Reading the interface between a minibinder and a bacterial acyltransferase

The starting design is a 75-residue minibinder that rests against a bacterial acyltransferase using its first helix, its fourth helix and the loop leading into the fourth. All structures here are computed, and every effect on binding is an estimate drawn from them that no experiment has checked.

Target sequence: MNLARTLTELPPSLRWRWYELLSRLIYRRAFKNYGAGSVIVAPLRLRGTERIVIGSRLAAYEGCWIEAEPGAHLTIGDRVYLGHRVHLHAVGNITVGNGVMMTDNVMVSSGSHEMDEAKSAVPGAPIVIGDDVFIGQNAMVLAGVTIGPGATVGAGAVVTRDVPAGATVAGVPARIVATAR

Starting binder: MSAELYRIKRYAHELSDEEIEEYIDDVRRLAKESSSKDDTLKKFSKHIKKKSSYFYNDHGIYLFFESAWRYVQSQ

A model of the two together, with the target as the first chain:
Amino acid sequence: MNLARTLTELPPSLRWRWYELLSRLIYRRAFKNYGAGSVIVAPLRLRGTERIVIGSRLAAYEGCWIEAEPGAHLTIGDRVYLGHRVHLHAVGNITVGNGVMMTDNVMVSSGSHEMDEAKSAVPGAPIVIGDDVFIGQNAMVLAGVTIGPGATVGAGAVVTRDVPAGATVAGVPARIVATAR
Amino acid sequence: MSAELYRIKRYAHELSDEEIEEYIDDVRRLAKESSSKDDTLKKFSKHIKKKSSYFYNDHGIYLFFESAWRYVQSQ
């Protein structure tokens, strides 16, 4: 048994328990709603928490960046999984349904790529992600997109258009590669 | 490949395909030995914590179980 390898490869169980405690003591009071059993582990940043609703049993892994600008709301349902470094940026409203899974490095932004004279992002149309949607790692979801329930977004896809319920999309820009069974 | 199996393979990418299949089989076996989904989850959680260091937090266990349960029920 290599003790150095064993110690080096230990899973971060204690970090997770610490952020479970922090969630109960601090985050629960900061967010507009923060449901039971939810945990956000070692986030990069949390901003606008008074405009963010989180349901029960959210698991957000290390490095997530979760923010809602003034005038926008971010609503996250129950049993949502956010992988490492997921970025949710509500410039316009964002709604994430129950049971949604976003894997590592997914970005969801409801900001327009147009800028005002102050060179600030302009709110785009709202984003709606239906229940039980799966979003593969490194995918990007742009303003105005509705992703229907049960849809799958392939890794690395850039979703610029609505995705029908149960469909699978992939590519840049994302295109339907499979429809509901 | 079913959507549930595809999704499991994507988010649990640290596990080999053989490990994923084995753990799904564990859920299938325990489901037959159990009276409910909740009973199956309790048994799976106790079992898998001894078997794999990948499952070091309750949220990860729950996530895998939900996906595996749906997959097993769809067959």
């Amino acid at each position: 048994m290599n003790l150095a390898r064993t110690l080096t490869e230990l899973p971060p169980s204690l970090r997770w328990r610490w952020y479970e405690l922090l969630s109960r003591l601090i985050y629960r009071r900061a967010f507009k709603n923060y449901g039971a059993g939810s945990v956000i582990v070692a986030p990069l940043r949390l901003r606008g928490t008074e405009r963010i609703v989180i349901g029960s049993r959210l698991a957000a892994y290390e490095g997530c960046w979760i923010e809602a600008e003034p005038g926008a709301h971010l609503t996250i349902g129950d049993r949502v999984y956010l992988g490492h470094r997921v970025h949710l940026h509500a410039v316009g409203n964002i709604t994430v349904g129950n049971g949604v899974m976003m894997t590592d490095n997914v970005m969801v932004s409801s900001g327009s790529h147009e800028m005002d004279e102050a060179k600030s992002a302009v709110p785009g149309a709202p984003i709606v992600i239906g229940d039980d949607v799966f979003i593969g790692q490194n995918a990007m979801v742009l303003a105005g997109v509705t992703i229907g329930p049960g849809a799958t977004v392939g890794a690395g896809a850039v979703v610029t258009r609505d995705v029908p319920a149960g469909a699978t999309v992939a590519g840049v820009p994302a295109r339907i590669v499979a429809t509901a069974r | 490949m079913s959507a549930e199996l595809y999704r499991i393979k994507r988010y649990a990418h640290e596990l080999s395909d053989e490990e994923i299949e084995e753990y799904i089989d564990d859920v299938r076996r325990l489901a037959k030995e159990s009276s409910s989904k909740d009973d199956t989850l309790k048994k799976f959680s106790k079992h898998i914590k001894k078997k794999s260091s990948y499952f070091y937090n309750d949220h990860g266990i729950y996530l895998f179980f939900e996906s595996a349960w749906r997959y097993v029920q769809s067959q």

On the binder's first helix, R7, R10 and Y11 gather around target F134. Y11 also touches target M101, while R7 hydrogen bonds to target T152 and the backbone of target D132, G150 and A151. In the binder's loop, Y56 and N57 lie against target W16. On the fourth helix, H59 meets target W16, V39 and A59, Y62 meets target R57 and R79, and L63 sits against target Y81 and M101.

What happens with S53->T, in the binder's loop?

Prediction: The candidate ranks far worse than the start. S53 only grazes target P11, yet with threonine there the binder has no reliable modeled placement. A branched side chain may disturb the shape of the loop, but the contacts do not explain so large a drop.

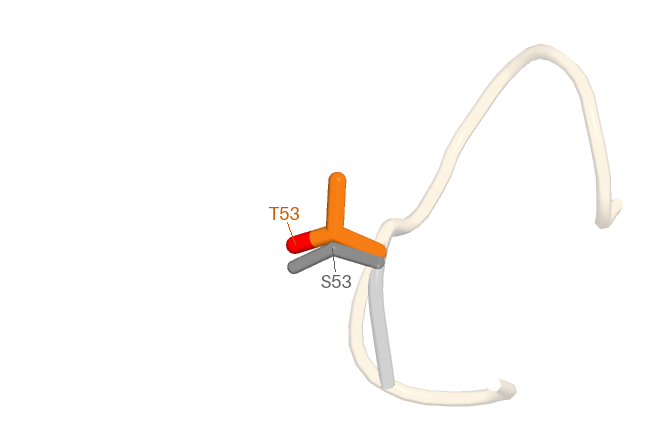
S53->T laid onto the earlier design's pose, with the old side chain gray and the new one orange; target residues, otherwise blue, are too distant to be drawn. These views use one predicted model apiece and draw its polar contacts as dashes; the discussion ignores those that don't recur across predictions.

Does removing a hydroxyl from the first helix, with Y11->F, matter?

Prediction: The swap is predicted to be harmless but brings no gain, so Y11 stays. Tyrosine lies against target M101 and F134, while phenylalanine keeps only M101, and binder H59 picks up a contact with target E20. The hydroxyl appears dispensable on this nonpolar patch.

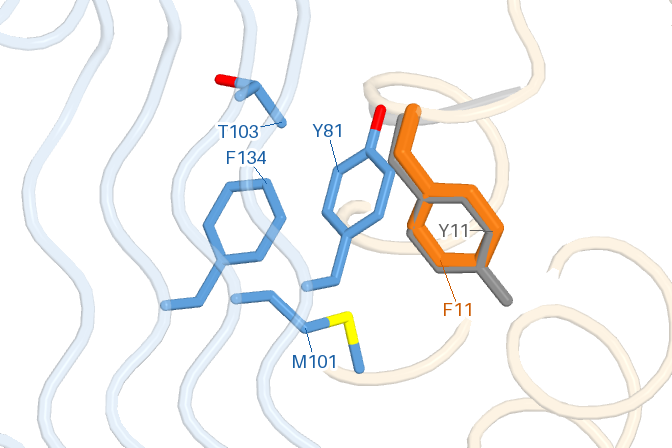
Y11->F beside target Y81, M101, T103 and F134.

How does the loop respond to a negative charge, with N57->D?

Prediction: This is predicted to be very harmful. Asparagine rests on target W16, whereas the aspartate candidate settles into no dependable pose. Since the side chains are nearly the same shape, the likely cause is the charge or the loss of the amide's ability to donate a hydrogen bond.

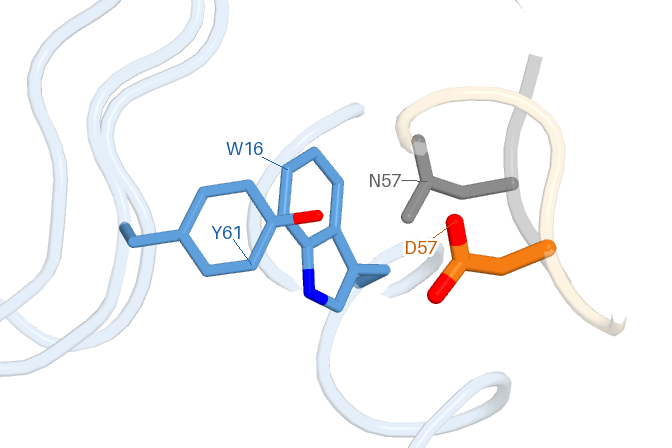
N57->D with target W16 and Y61.

What about R7->Q, a shorter, neutral side chain on the first helix?

Prediction: The candidate ranks about level with the start, which remains the best design so far. Glutamine still touches target F134 but gives up arginine's hydrogen bonds to target T152 and the backbone of D132, G150 and A151. Binder H59 again gains target E20. Those bonds may be worth less than they look, since polar groups must shed water to form them.

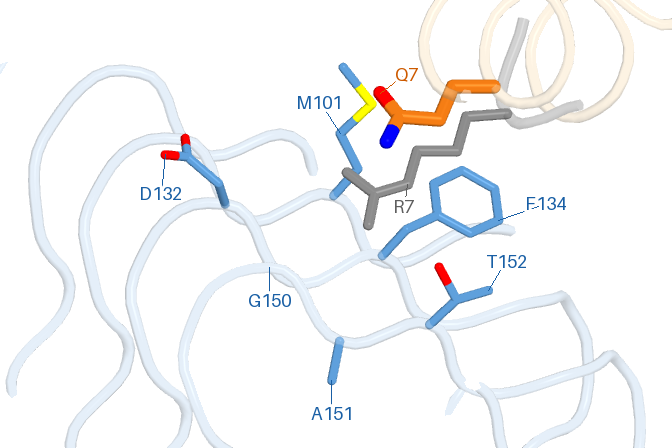
R7->Q among target M101, D132, F134, G150, A151 and T152.

What follows from trading a loop ring for a branched side chain, with Y56->I?

Prediction: The swap is predicted to destabilize the complex severely. Y56 spreads across target P11, P12 and W16, and its backbone hydrogen bonds to target S13. With isoleucine, the binder's position becomes uncertain. Flat aromatic rings pair well with proline and tryptophan, so hydrophobicity alone is probably not enough here.

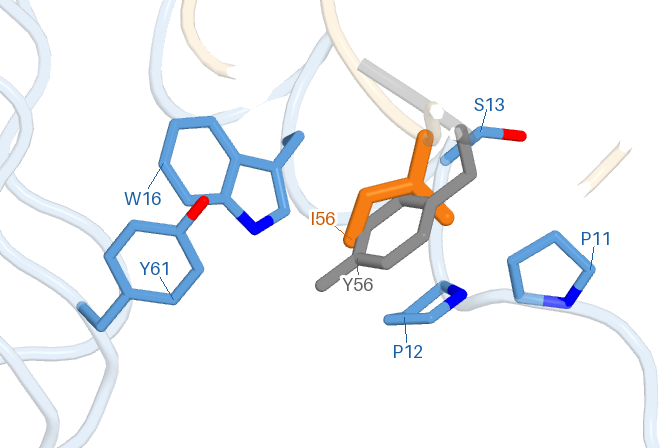
Y56->I near target P11, P12, S13, W16 and Y61.

How does R10->N, on the first helix, fare?

Prediction: It ranks better and becomes the best design so far. Arginine only leans on target F134. Asparagine keeps that contact and adds hydrogen bonds to target T103 and the backbone of target Q137. The short amide seems to end just where these polar partners lie. N10 is carried forward.

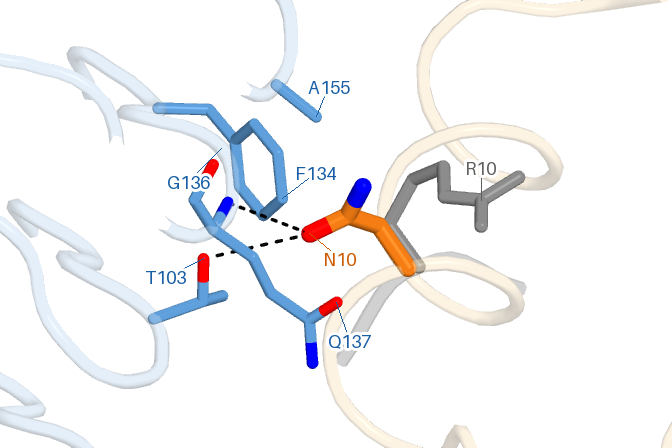
R10->N with target T103, F134, G136, Q137 and A155.

What if the fourth helix takes a nonpolar side chain, with H59->L?

Prediction: The swap is predicted to be harmful, and H59 stays. Leucine keeps histidine's contacts with target W16, V39 and A59 and adds target R57, but it cannot hydrogen bond to the backbone of target G37. Elsewhere, binder Y56 touches target S13 without its backbone hydrogen bond, while binder R70 gains a salt bridge to target D132. The lost hydrogen bonds plausibly outweigh the additions.

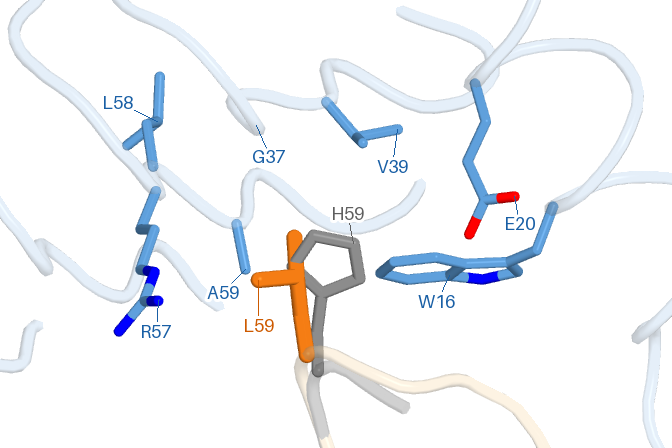
H59->L among target W16, E20, G37, V39, R57, L58 and A59.

Farther along that helix, what does S67->L do?

Prediction: It is predicted to stabilize the complex, and L67 joins N10 in the best design so far. Serine hardly reaches target M101, while leucine packs against both M101 and F134, probably filling a hydrophobic gap. Binder Y6 also gains target G154 and a hydrogen bond to the backbone of A155, and binder Y11 reaches target Y81. In exchange, binder Y56 and N57 lose touch with target W16, and Y56 loses its bond to target S13.

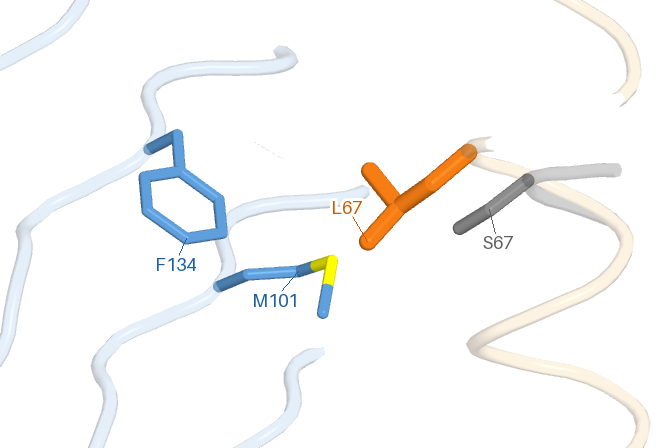
S67->L next to target M101 and F134.

What comes of placing a large ring on the first helix, with R7->W?

Prediction: The candidate ranks far worse. Arginine's hydrogen bonds and its contact with target F134 disappear, and tryptophan lies against target T103 and Q137 in a shifted pose. Binder Y6 loses target T152, G154 and A155, although the fourth helix makes some new contacts. Because glutamine gives up the same hydrogen bonds at no apparent cost, the ring's bulk is the likelier problem.

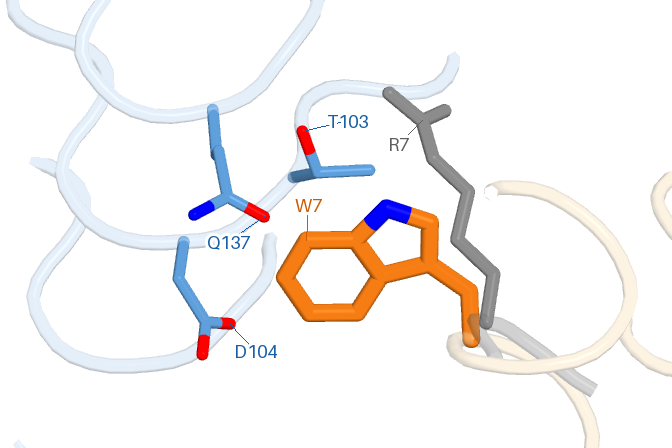
R7->W with the old binder laid onto the new pose, beside target T103, D104 and Q137.

How does a smaller hydrophobic residue on the fourth helix, L67->V, compare?

Prediction: This swap is predicted to be strongly harmful. Valine still touches target M101 but falls short of F134. Binder H13 loses target Q137 and binder H59 loses a hydrogen bond to target Y61, even as the loop regains target W16. Together with serine, valine suggests that this position needs leucine's reach; it is also less suited to a helix.

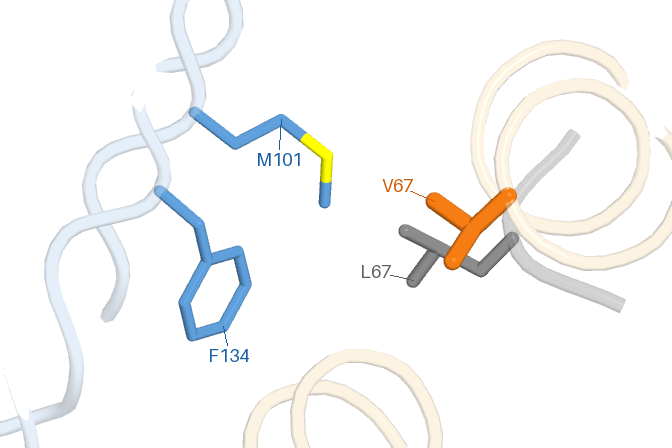
L67->V beside target M101 and F134.

Near the binder's N-terminus, what is the effect of S2->D?

Prediction: The candidate ranks worse, so S2 stays. Serine brushes target R181, and aspartate, despite a charge opposite to arginine's, holds no lasting contact with the target. Binder Y56 and N57 regain target W16, while binder H59 loses its bond to target Y61. These changes offer no clear reason for the result.

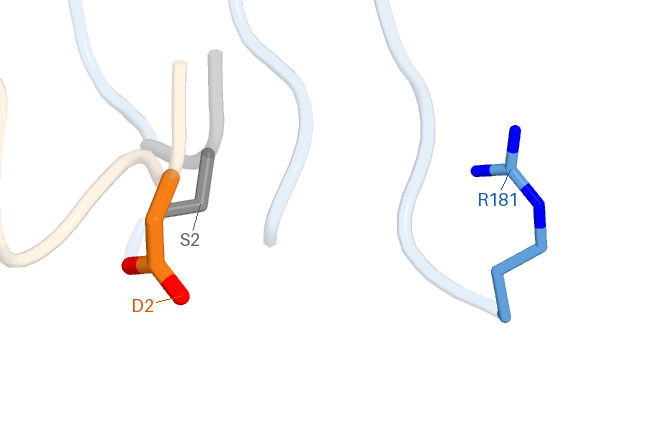
S2->D with target R181.

Back in the loop before the fourth helix, how does N57->H turn out?

Prediction: It is predicted to destabilize the complex greatly. In the best design so far, N57 only skims target W16 and Y61. Histidine packs against both and hydrogen bonds to Y61, but binder H59 loses its own bond to Y61 and binder H13 loses target Q137. The larger ring may gain local contacts at the expense of the overall fit.

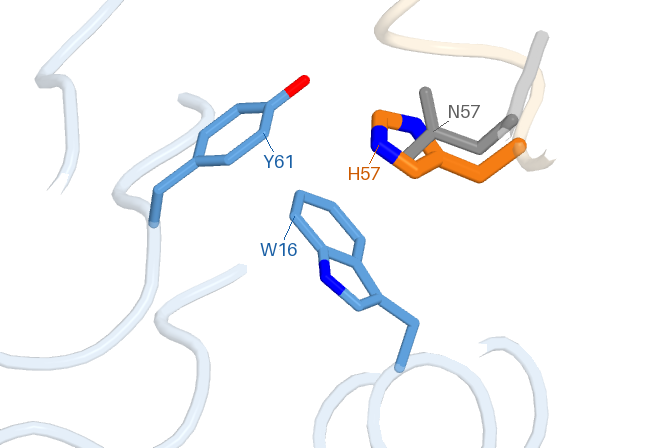
N57->H alongside target W16 and Y61.

And what of a long, positive side chain there, with N57->R?

Prediction: This candidate also ranks far worse. Asparagine's light touch on target W16 and Y61 gives way to no persistent contact, and the binder moves. Binder Y6 loses target G154 and A155, and binder N10 loses its bond to target T103. Arginine's length or charge seems hard to accommodate in the earlier pose.

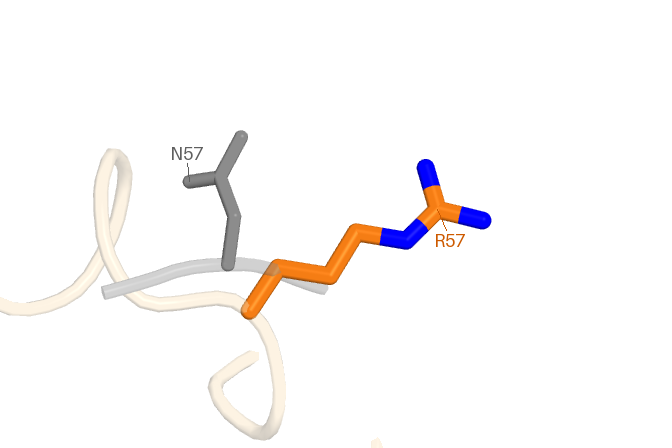
N57->R with the old binder laid onto the new pose and no target residue near enough to draw.

What does a polar ring on the fourth helix, L63->H, bring?

Prediction: The swap is predicted to be helpful, and H63 is carried forward with N10 and L67. Histidine touches target Y81 and M101 just as leucine does. Meanwhile, binder Y56 and N57 return to target W16, and N57 hydrogen bonds to target Y61 in place of binder H59. A flat ring may suit Y81 or let the loop settle, though the unchanged local partners leave the cause open.

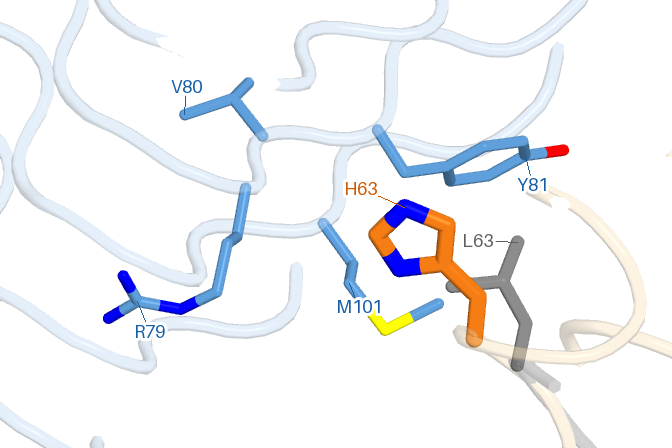
L63->H among target R79, V80, Y81 and M101.

With N10, H63 and L67 in place, how does N57->D fare now?

Prediction: It ranks worse, and N57 stays. Aspartate keeps both the contact with target W16 and the hydrogen bond to target Y61, and binder H59 adds target V39 and R57. The contacts therefore do not account for the loss. A cost for holding a negative charge against tryptophan, partly out of water, would fit both aspartate candidates.

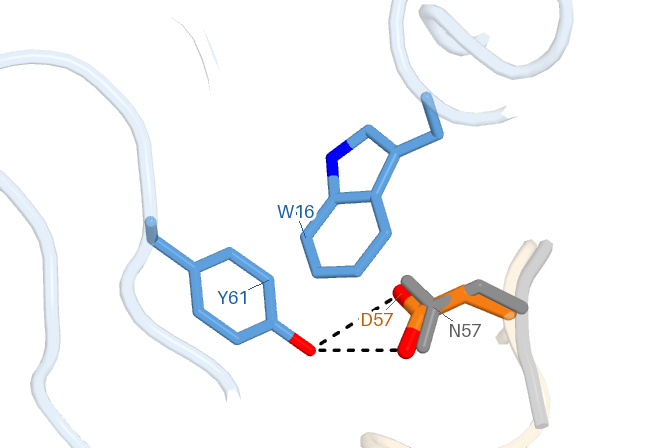
N57->D next to target W16 and Y61.

The best design overall is R10->N + L63->H + S67->L. It ranks far better than the start, and its interface is predicted with confidence.

Final binder: MSAELYRIKNYAHELSDEEIEEYIDDVRRLAKESSSKDDTLKKFSKHIKKKSSYFYNDHGIYHFFELAWRYVQSQ

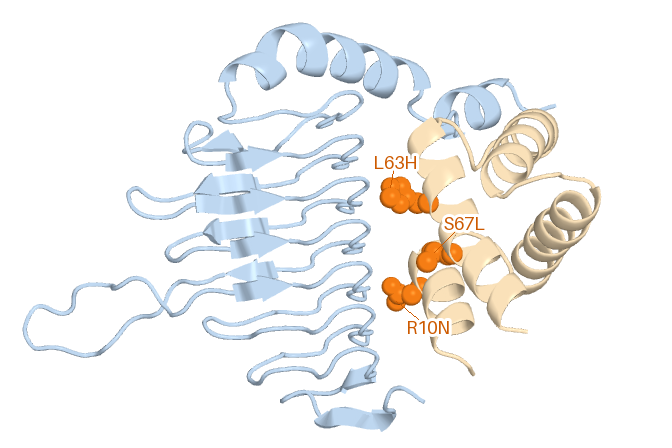
The whole final complex, with the target pale blue, the binder pale orange and the side chains changed by R10->N + L63->H + S67->L as orange spheres.

The predictions favor a binder that covers the target's hydrophobic patch at Y81, M101 and F134. That means leucine at binder position 67, histidine in preference to leucine at 63, and an aromatic ring at 11, where tyrosine and phenylalanine fare alike. Beside the patch, they favor asparagine at 10, bonding to target T103 and Q137, and a flexible polar residue, arginine or glutamine, at 7. Around target W16, they favor tyrosine at binder position 56, a small neutral amide at 57, and histidine at 59 to bond with the target backbone. Binder Y6, H13, Y62 and R70 add polar links to target A155, Q137, R79 and D132 respectively, though no swap tests them.

The changes to avoid, by these predictions, are tryptophan at binder position 7, a short side chain at 67, aliphatic replacements for the rings at 56 and 59, and charge or extra bulk at 57. The predictions also favor keeping binder S2 over aspartate and S53 over threonine, however little those serines touch the target.